Point mutations in a nanobody against a PIN domain-containing protein

The target was a PIN domain-containing protein from Bacteroidota: MDRIFVDTDVIIDLLIDRKPFSDQAAIILSLSEYGNFKVYVSALTFANCYYILRKFSSHQKVISKLVQLSQIVEIMNVTKESILYSLHSSFKDFEDSIQHETAKSDTQIKLLITRNIKDYRKSNLSILSPEDYLKSL

The starting nanobody, numbered sequentially rather than by an antibody scheme: EVQLVESGGGLVQAGESLRLSCAASGSDEEFAFMGWYRQPPGKQREGVAAIDLDVRTYYAESVKGRFAISKANAKNTVYLQMNSLRPEDTAVYYCKVRTSLFSYWGQGTQVTVSS

Modelled complex:
């Protein structure tokens, strides 16, 4: 079963219903339930989603959304090793380095999906936007 | 509340065809993803065919070339044309739609293919 890592920005688009990106994210999640691939996100994604959504919704409403998300995706640990490596990495964005290292911690993950492709241009993972991934199927 | 109505199931002989229909109501907007799952006896539910907002179609390998999903003229309605049916296609077929995080399931319709 293929394993794909989905970045926080894609999940945020889904949760705040930012068109057209929210539809693309919803399609990817639906296809993962179909089939031969599984969607992975970092534990950091959940923390970031909670922080952002709490600006617009009550704790109870935000937790309800995150419970639904947790039933669809696999959640990956953010390890000490990922943090220590990211403190010395050449990534401009510290969080993106953590996401990248988290995705790399599972050698079966070959693909990272994000709208911020330029932030990962030095990566040895395949980096695709949601739109480009859907076109490749 | 979103509600789904499936129809078209039944008992057929191997090699015959069936057409399933699913109509979703309770939303003014089109769903991002509409599709069919099936649960064979004693097995886990598996995806069969789906169609998205851009009318891209997706099929399980086991049904490619035999099954065709399409959108009807009626809003939020899809058909699954099932041709060249085999006994291993026997399952309860469920319609599923997704908006954002939420998906909605039909009650299922039985398809039985005898040899």

All structures and effects on binding described here were inferred by computation, and none was measured.

1. The first mutant changed glycine 35 to proline in CDR1 and leucine 101 to serine in CDR3, and was predicted to bind worse than the starting design, which remained the baseline. Gly35 had only grazed the target's Tyr34, whereas Leu101 had nestled among target residues Leu14, Leu15, Lys65, Gln68 and Leu69. The mutant could not be placed reliably on the target. A small polar serine probably suited that greasy patch poorly, but proline could also have strained the backbone, and the two effects could not be separated.

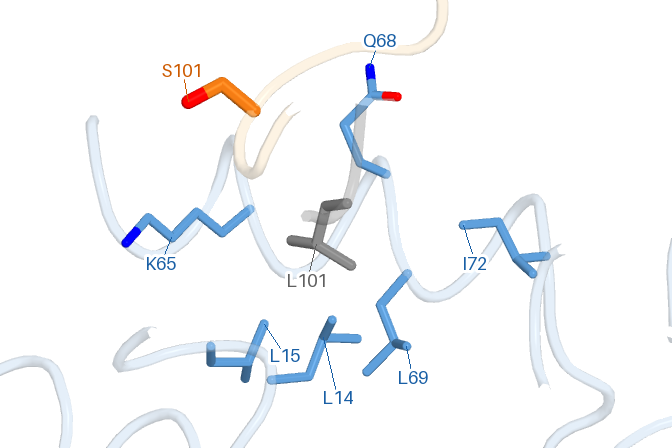
Leucine 101 to serine, laid onto the earlier pose, with the old side chain in gray, the new one in orange and target residues including Leu14, Leu15 and Leu69 in blue. In every panel, a dashed line is a polar contact in that particular model; the discussion ignores those that don't recur across predictions.

2. Aspartate 52 to glutamate in CDR2, together with serine 100 to lysine in CDR3, gave a large predicted loss. Asp52 had rested against the target's Ile27, and Ser100 had hydrogen-bonded to the backbone of target Leu14. No dependable pose emerged afterwards. Both replacements were longer, so crowding at either site was plausible.

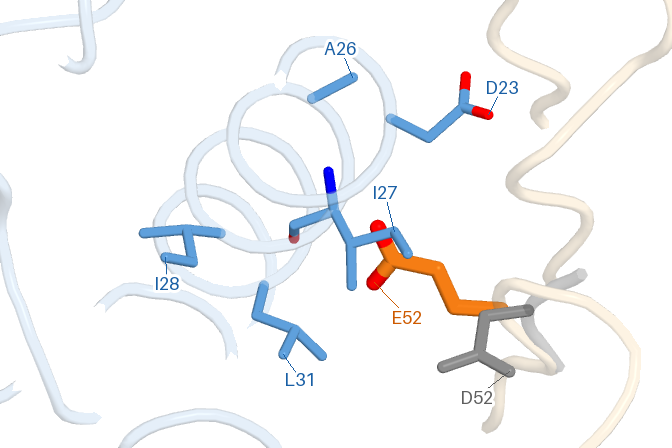
Aspartate 52 to glutamate, overlaid on the earlier pose near target Asp23, Ala26, Ile27 and Leu31.

3. Mutating phenylalanine 33 to serine in CDR1 was predicted to impair binding. The ring had lain across Ile27, Ser30, Leu31 and Tyr34, along one face of a target helix, and without it the nanobody found no convincing position. Serine was presumably too small and polar to cover this largely hydrophobic surface.

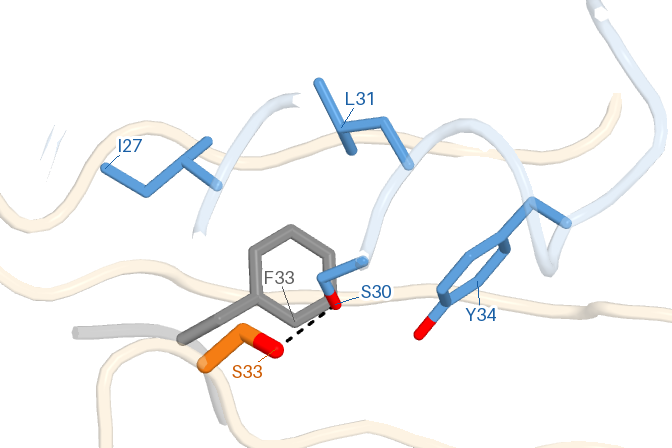
Phenylalanine 33 to serine, with target Ile27, Ser30, Leu31 and Tyr34.

4. With arginine 56 changed to alanine in CDR2, the mutant came out behind in the prediction. Arg56 had only brushed the target's Leu134 and Lys135, yet the pose became uncertain without it. Such slight contacts did not explain the result.

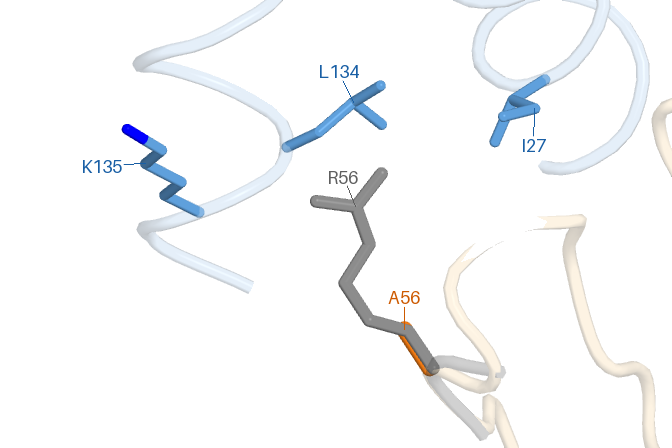
Arginine 56 to alanine, with target Ile27, Leu134 and Lys135.

5. Phenylalanine 102 to tyrosine in CDR3 was predicted to improve binding, and this mutant became the baseline. Both rings leaned on the target's Gln68, while the nanobody's neighbouring Leu101 lost its contact with target Leu14. The added hydroxyl may have suited the polar surroundings, but no new contact appeared in this model to account for the gain.

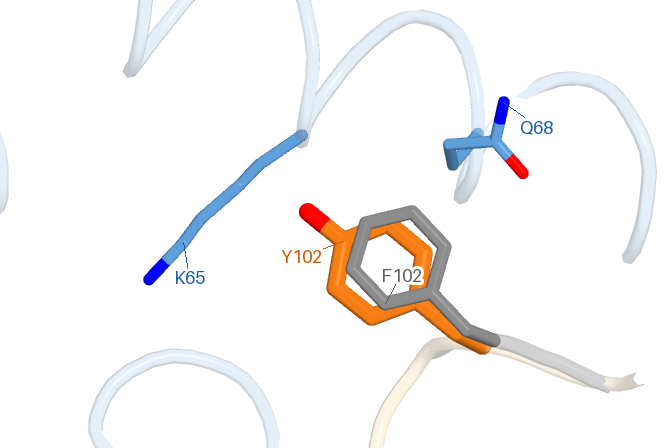
Phenylalanine 102 to tyrosine, beside target Lys65 and Gln68.

6. The next mutation, tyrosine 102 to leucine, had a negative predicted effect, so tyrosine stayed. Leucine still lay against the target's Gln68, as tyrosine had. Merely reaching that residue seemed insufficient, and a flat ring may have matched the glutamine better than a branched aliphatic chain did.

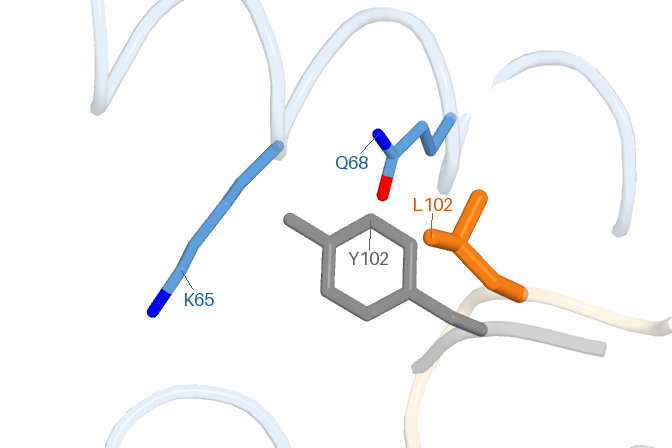
Tyrosine 102 to leucine, beside target Lys65 and Gln68.

7. Changing leucine 101 to isoleucine produced a large predicted gain and was carried forward alongside Tyr102. Isoleucine touched the same target residues as leucine: Leu15, Lys65, Gln68 and Leu69. Since the two are isomers, shape was the likely difference, with branching nearer the backbone perhaps fitting the patch better or steadying the loop. In this new baseline, the nanobody's Tyr102 also reached target Lys65 and hydrogen-bonded to target Ser64.

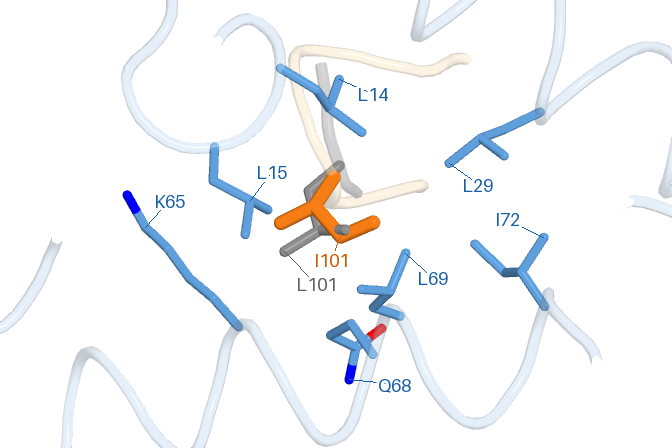
Leucine 101 to isoleucine, among target Leu14, Leu15, Lys65, Gln68 and Leu69.

8. A mutant combining glutamate 29 to aspartate in CDR1 with arginine 56 to phenylalanine came out far behind in the prediction. Glu29 had formed a salt bridge with the target's Lys19 while sitting near the like charge of its Asp17, and Arg56 had skimmed target Leu134 and Lys135. The mutant had no trustworthy pose. The shorter acid may have missed the lysine, or position 56 may have favored arginine, as the earlier alanine mutant hinted.

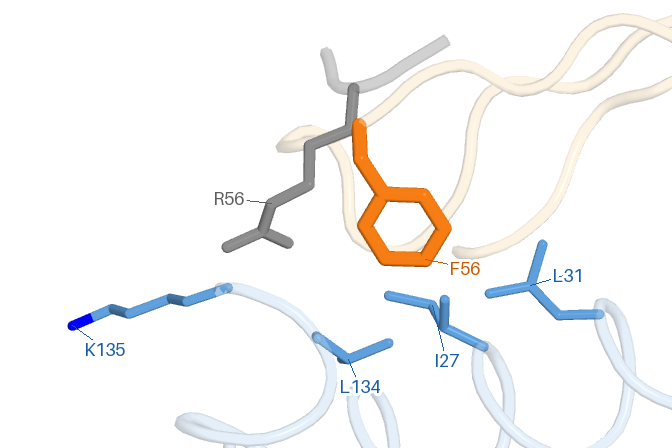
Arginine 56 to phenylalanine, superposed on the earlier pose with target Ile27, Leu31, Leu134 and Lys135.

9. Lysine 96 to arginine and tyrosine 102 to glycine, both in CDR3, were together predicted to impair binding severely. Lys96 had made a salt bridge with the target's Glu33, and Tyr102 had engaged target Ser64, Lys65 and Gln68. The new complex was too uncertain to interpret. Arginine kept the charge, whereas glycine removed the ring and would have loosened the loop, making it the likelier cause, although neither mutation was tested alone.

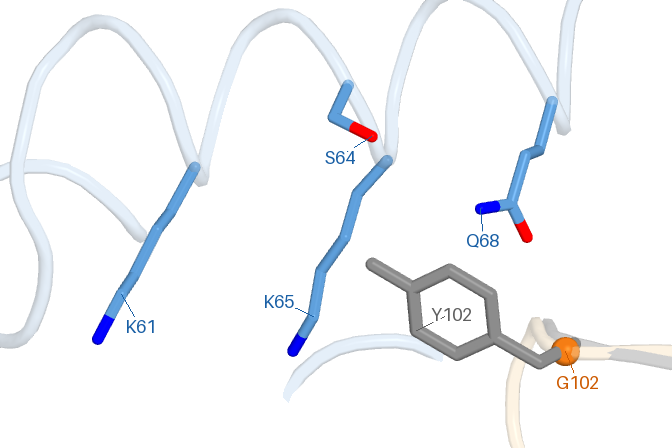
Tyrosine 102 to glycine, with target Lys61, Ser64, Lys65 and Gln68.

10. For isoleucine 101 to alanine, the predicted effect was strongly negative. Isoleucine had occupied the patch formed by the target's Leu15, Lys65, Gln68 and Leu69, and the alanine mutant settled into no clear position. A methyl group probably left too much of that surface uncovered.

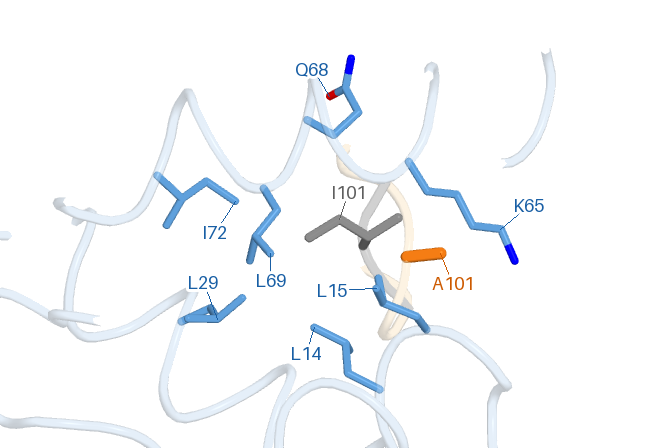
Isoleucine 101 to alanine, laid onto the earlier pose among target Leu15, Lys65, Gln68 and Leu69.

11. The mutant with isoleucine 101 changed to valine was predicted to bind worse. Valine kept the contacts with target Lys65, Gln68 and Leu69 but no longer reached target Leu15. It shares isoleucine's branching and is one carbon smaller, so a loss milder than alanine's suggested that nonpolar volume mattered as well as shape.

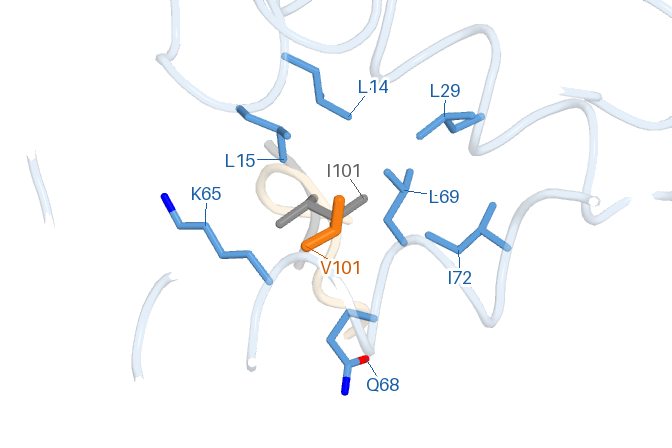
Isoleucine 101 to valine, among target Leu15, Lys65, Gln68 and Leu69.

12. A large predicted loss followed the mutation of arginine 98 to tryptophan in CDR3. Arg98 had lain over the target's Ala26, hydrogen-bonded to its Ser30 and formed a salt bridge with its Glu33. Tryptophan gave no credible pose, probably because a rigid, neutral ring could supply neither the charge nor the same hydrogen-bonding geometry.

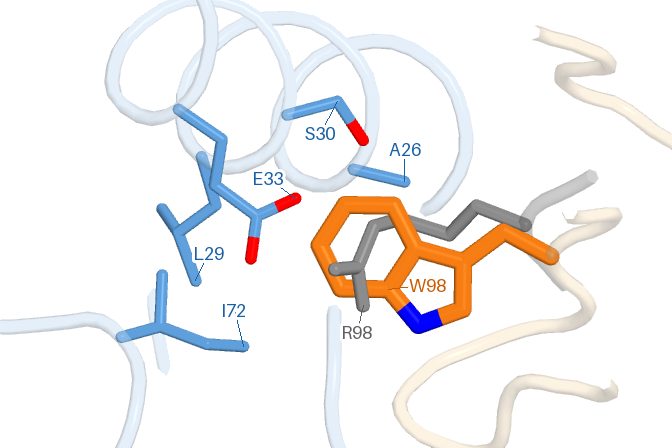
Arginine 98 to tryptophan, with target Ala26, Ser30 and Glu33.

13. Pairing serine 100 to alanine with isoleucine 101 to valine put the mutant far behind in the prediction. Ala100 gave up the hydrogen bond to the target's Leu14 backbone and rested on target Asp17 instead. Val101 retained isoleucine's partners this time and added target Leu14, so touching those residues did not ensure a good fit. Valine alone had cost less, which suggested that the serine hydroxyl mattered in this setting.

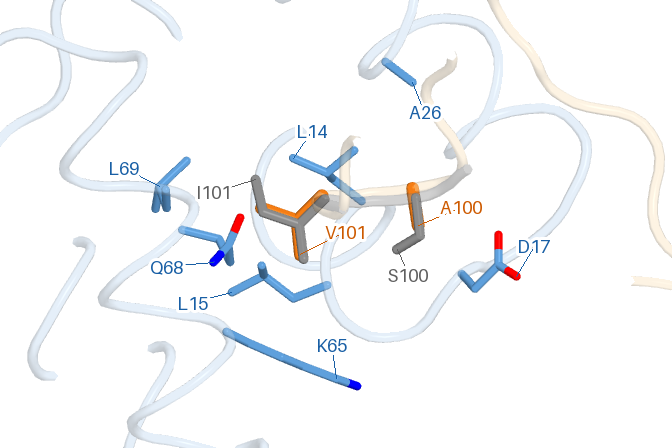
Serine 100 to alanine and isoleucine 101 to valine, with target Leu14, Leu15, Asp17, Gln68 and Leu69.

14. Tyrosine 102 to valine was predicted to impair binding greatly. Tyrosine had hydrogen-bonded to the target's Ser64 and lain along its Lys65 and Gln68, whereas valine scarcely reached Gln68. The salt bridge from nanobody Glu29 to target Lys19 also disappeared. Valine fared worse than leucine had on an earlier baseline, consistent with a need for reach at this position.

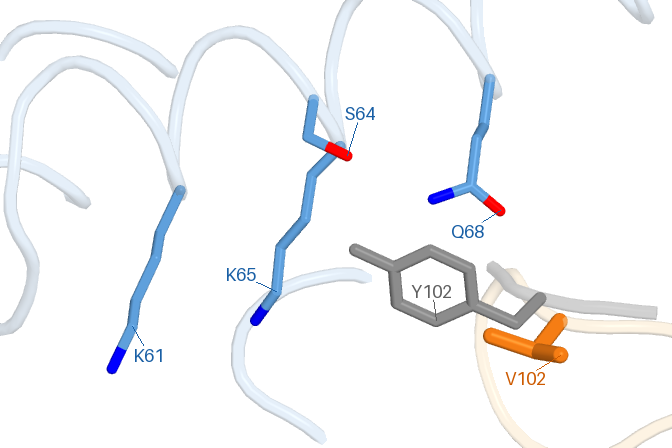
Tyrosine 102 to valine, with target Lys61, Ser64, Lys65 and Gln68.

15. Threonine 99 to tyrosine in CDR3, combined with serine 100 to alanine, came out ahead in the prediction and became the baseline. Thr99 had made no consistent contact, but Tyr99 lay against the target's Asp17 and hydrogen-bonded to it. Ala100 lost serine's bond to the target backbone and only grazed target Leu14, Asp17 and Ala26. Elsewhere, nanobody Glu29 lost both its salt bridge to target Lys19 and its unfavorable proximity to Asp17, and Ile101 lost contact with target Lys65. The tyrosine's new interactions plausibly outweighed these losses, though no mutant isolated its contribution.

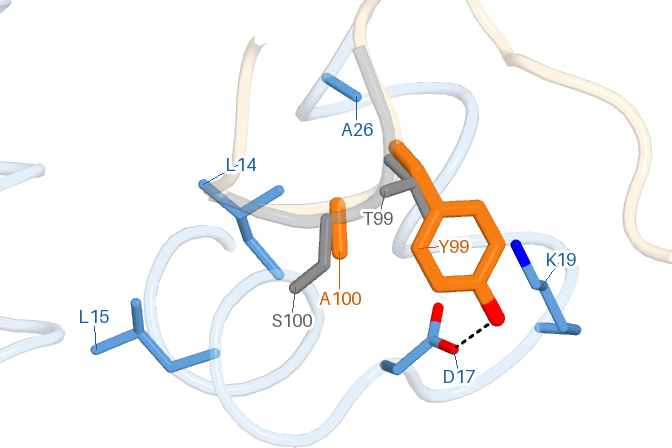
Threonine 99 to tyrosine and serine 100 to alanine, with target Leu14, Asp17, Lys19 and Ala26.

The best design carried threonine 99 to tyrosine, serine 100 to alanine, leucine 101 to isoleucine and phenylalanine 102 to tyrosine. It had a confidently modelled interface and was predicted to bind far better than the starting nanobody.

Its sequence was: EVQLVESGGGLVQAGESLRLSCAASGSDEEFAFMGWYRQPPGKQREGVAAIDLDVRTYYAESVKGRFAISKANAKNTVYLQMNSLRPEDTAVYYCKVRYAIYSYWGQGTQVTVSS

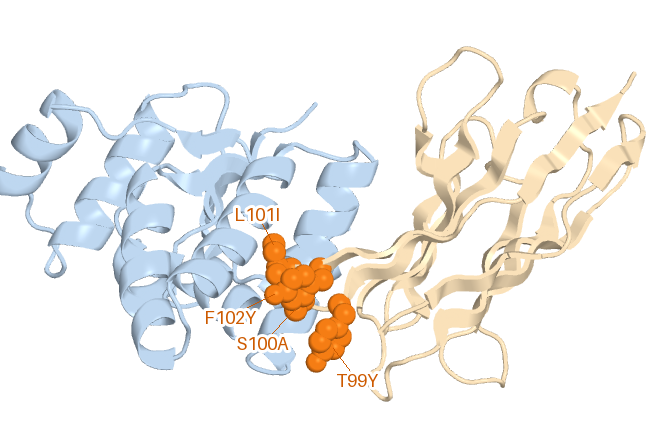
The final complex, with the target in pale blue, the nanobody in pale orange and the side chains that differ from the start as orange spheres.

Taken together, the predictions favored a binder that kept its hold on the target helix spanning Asp23 to Tyr34. That meant an aromatic Phe33 on the nanobody for the hydrophobic face, and positive Lys96 and Arg98 opposite target Glu33. Nanobody Trp36, Tyr37, Ala49 and Ala50 surrounded target Tyr34, but were never varied. Arg56 was also best retained, and in the final model it rested against target Leu134.

In CDR3, the predictions favored isoleucine at 101 for the patch around target Leu15 and Leu69, and tyrosine at 102 along the target's Ser64 to Gln68 stretch, where its final contact was with Lys65. They also favored tyrosine at 99 facing target Asp17, at least when paired with alanine at 100. They disfavored shrinking the side chains at nanobody positions 33, 101 and 102, or exchanging Arg98 for a bulky neutral ring. Longer side chains at 52 and 100 also looked risky, although these were only tried together.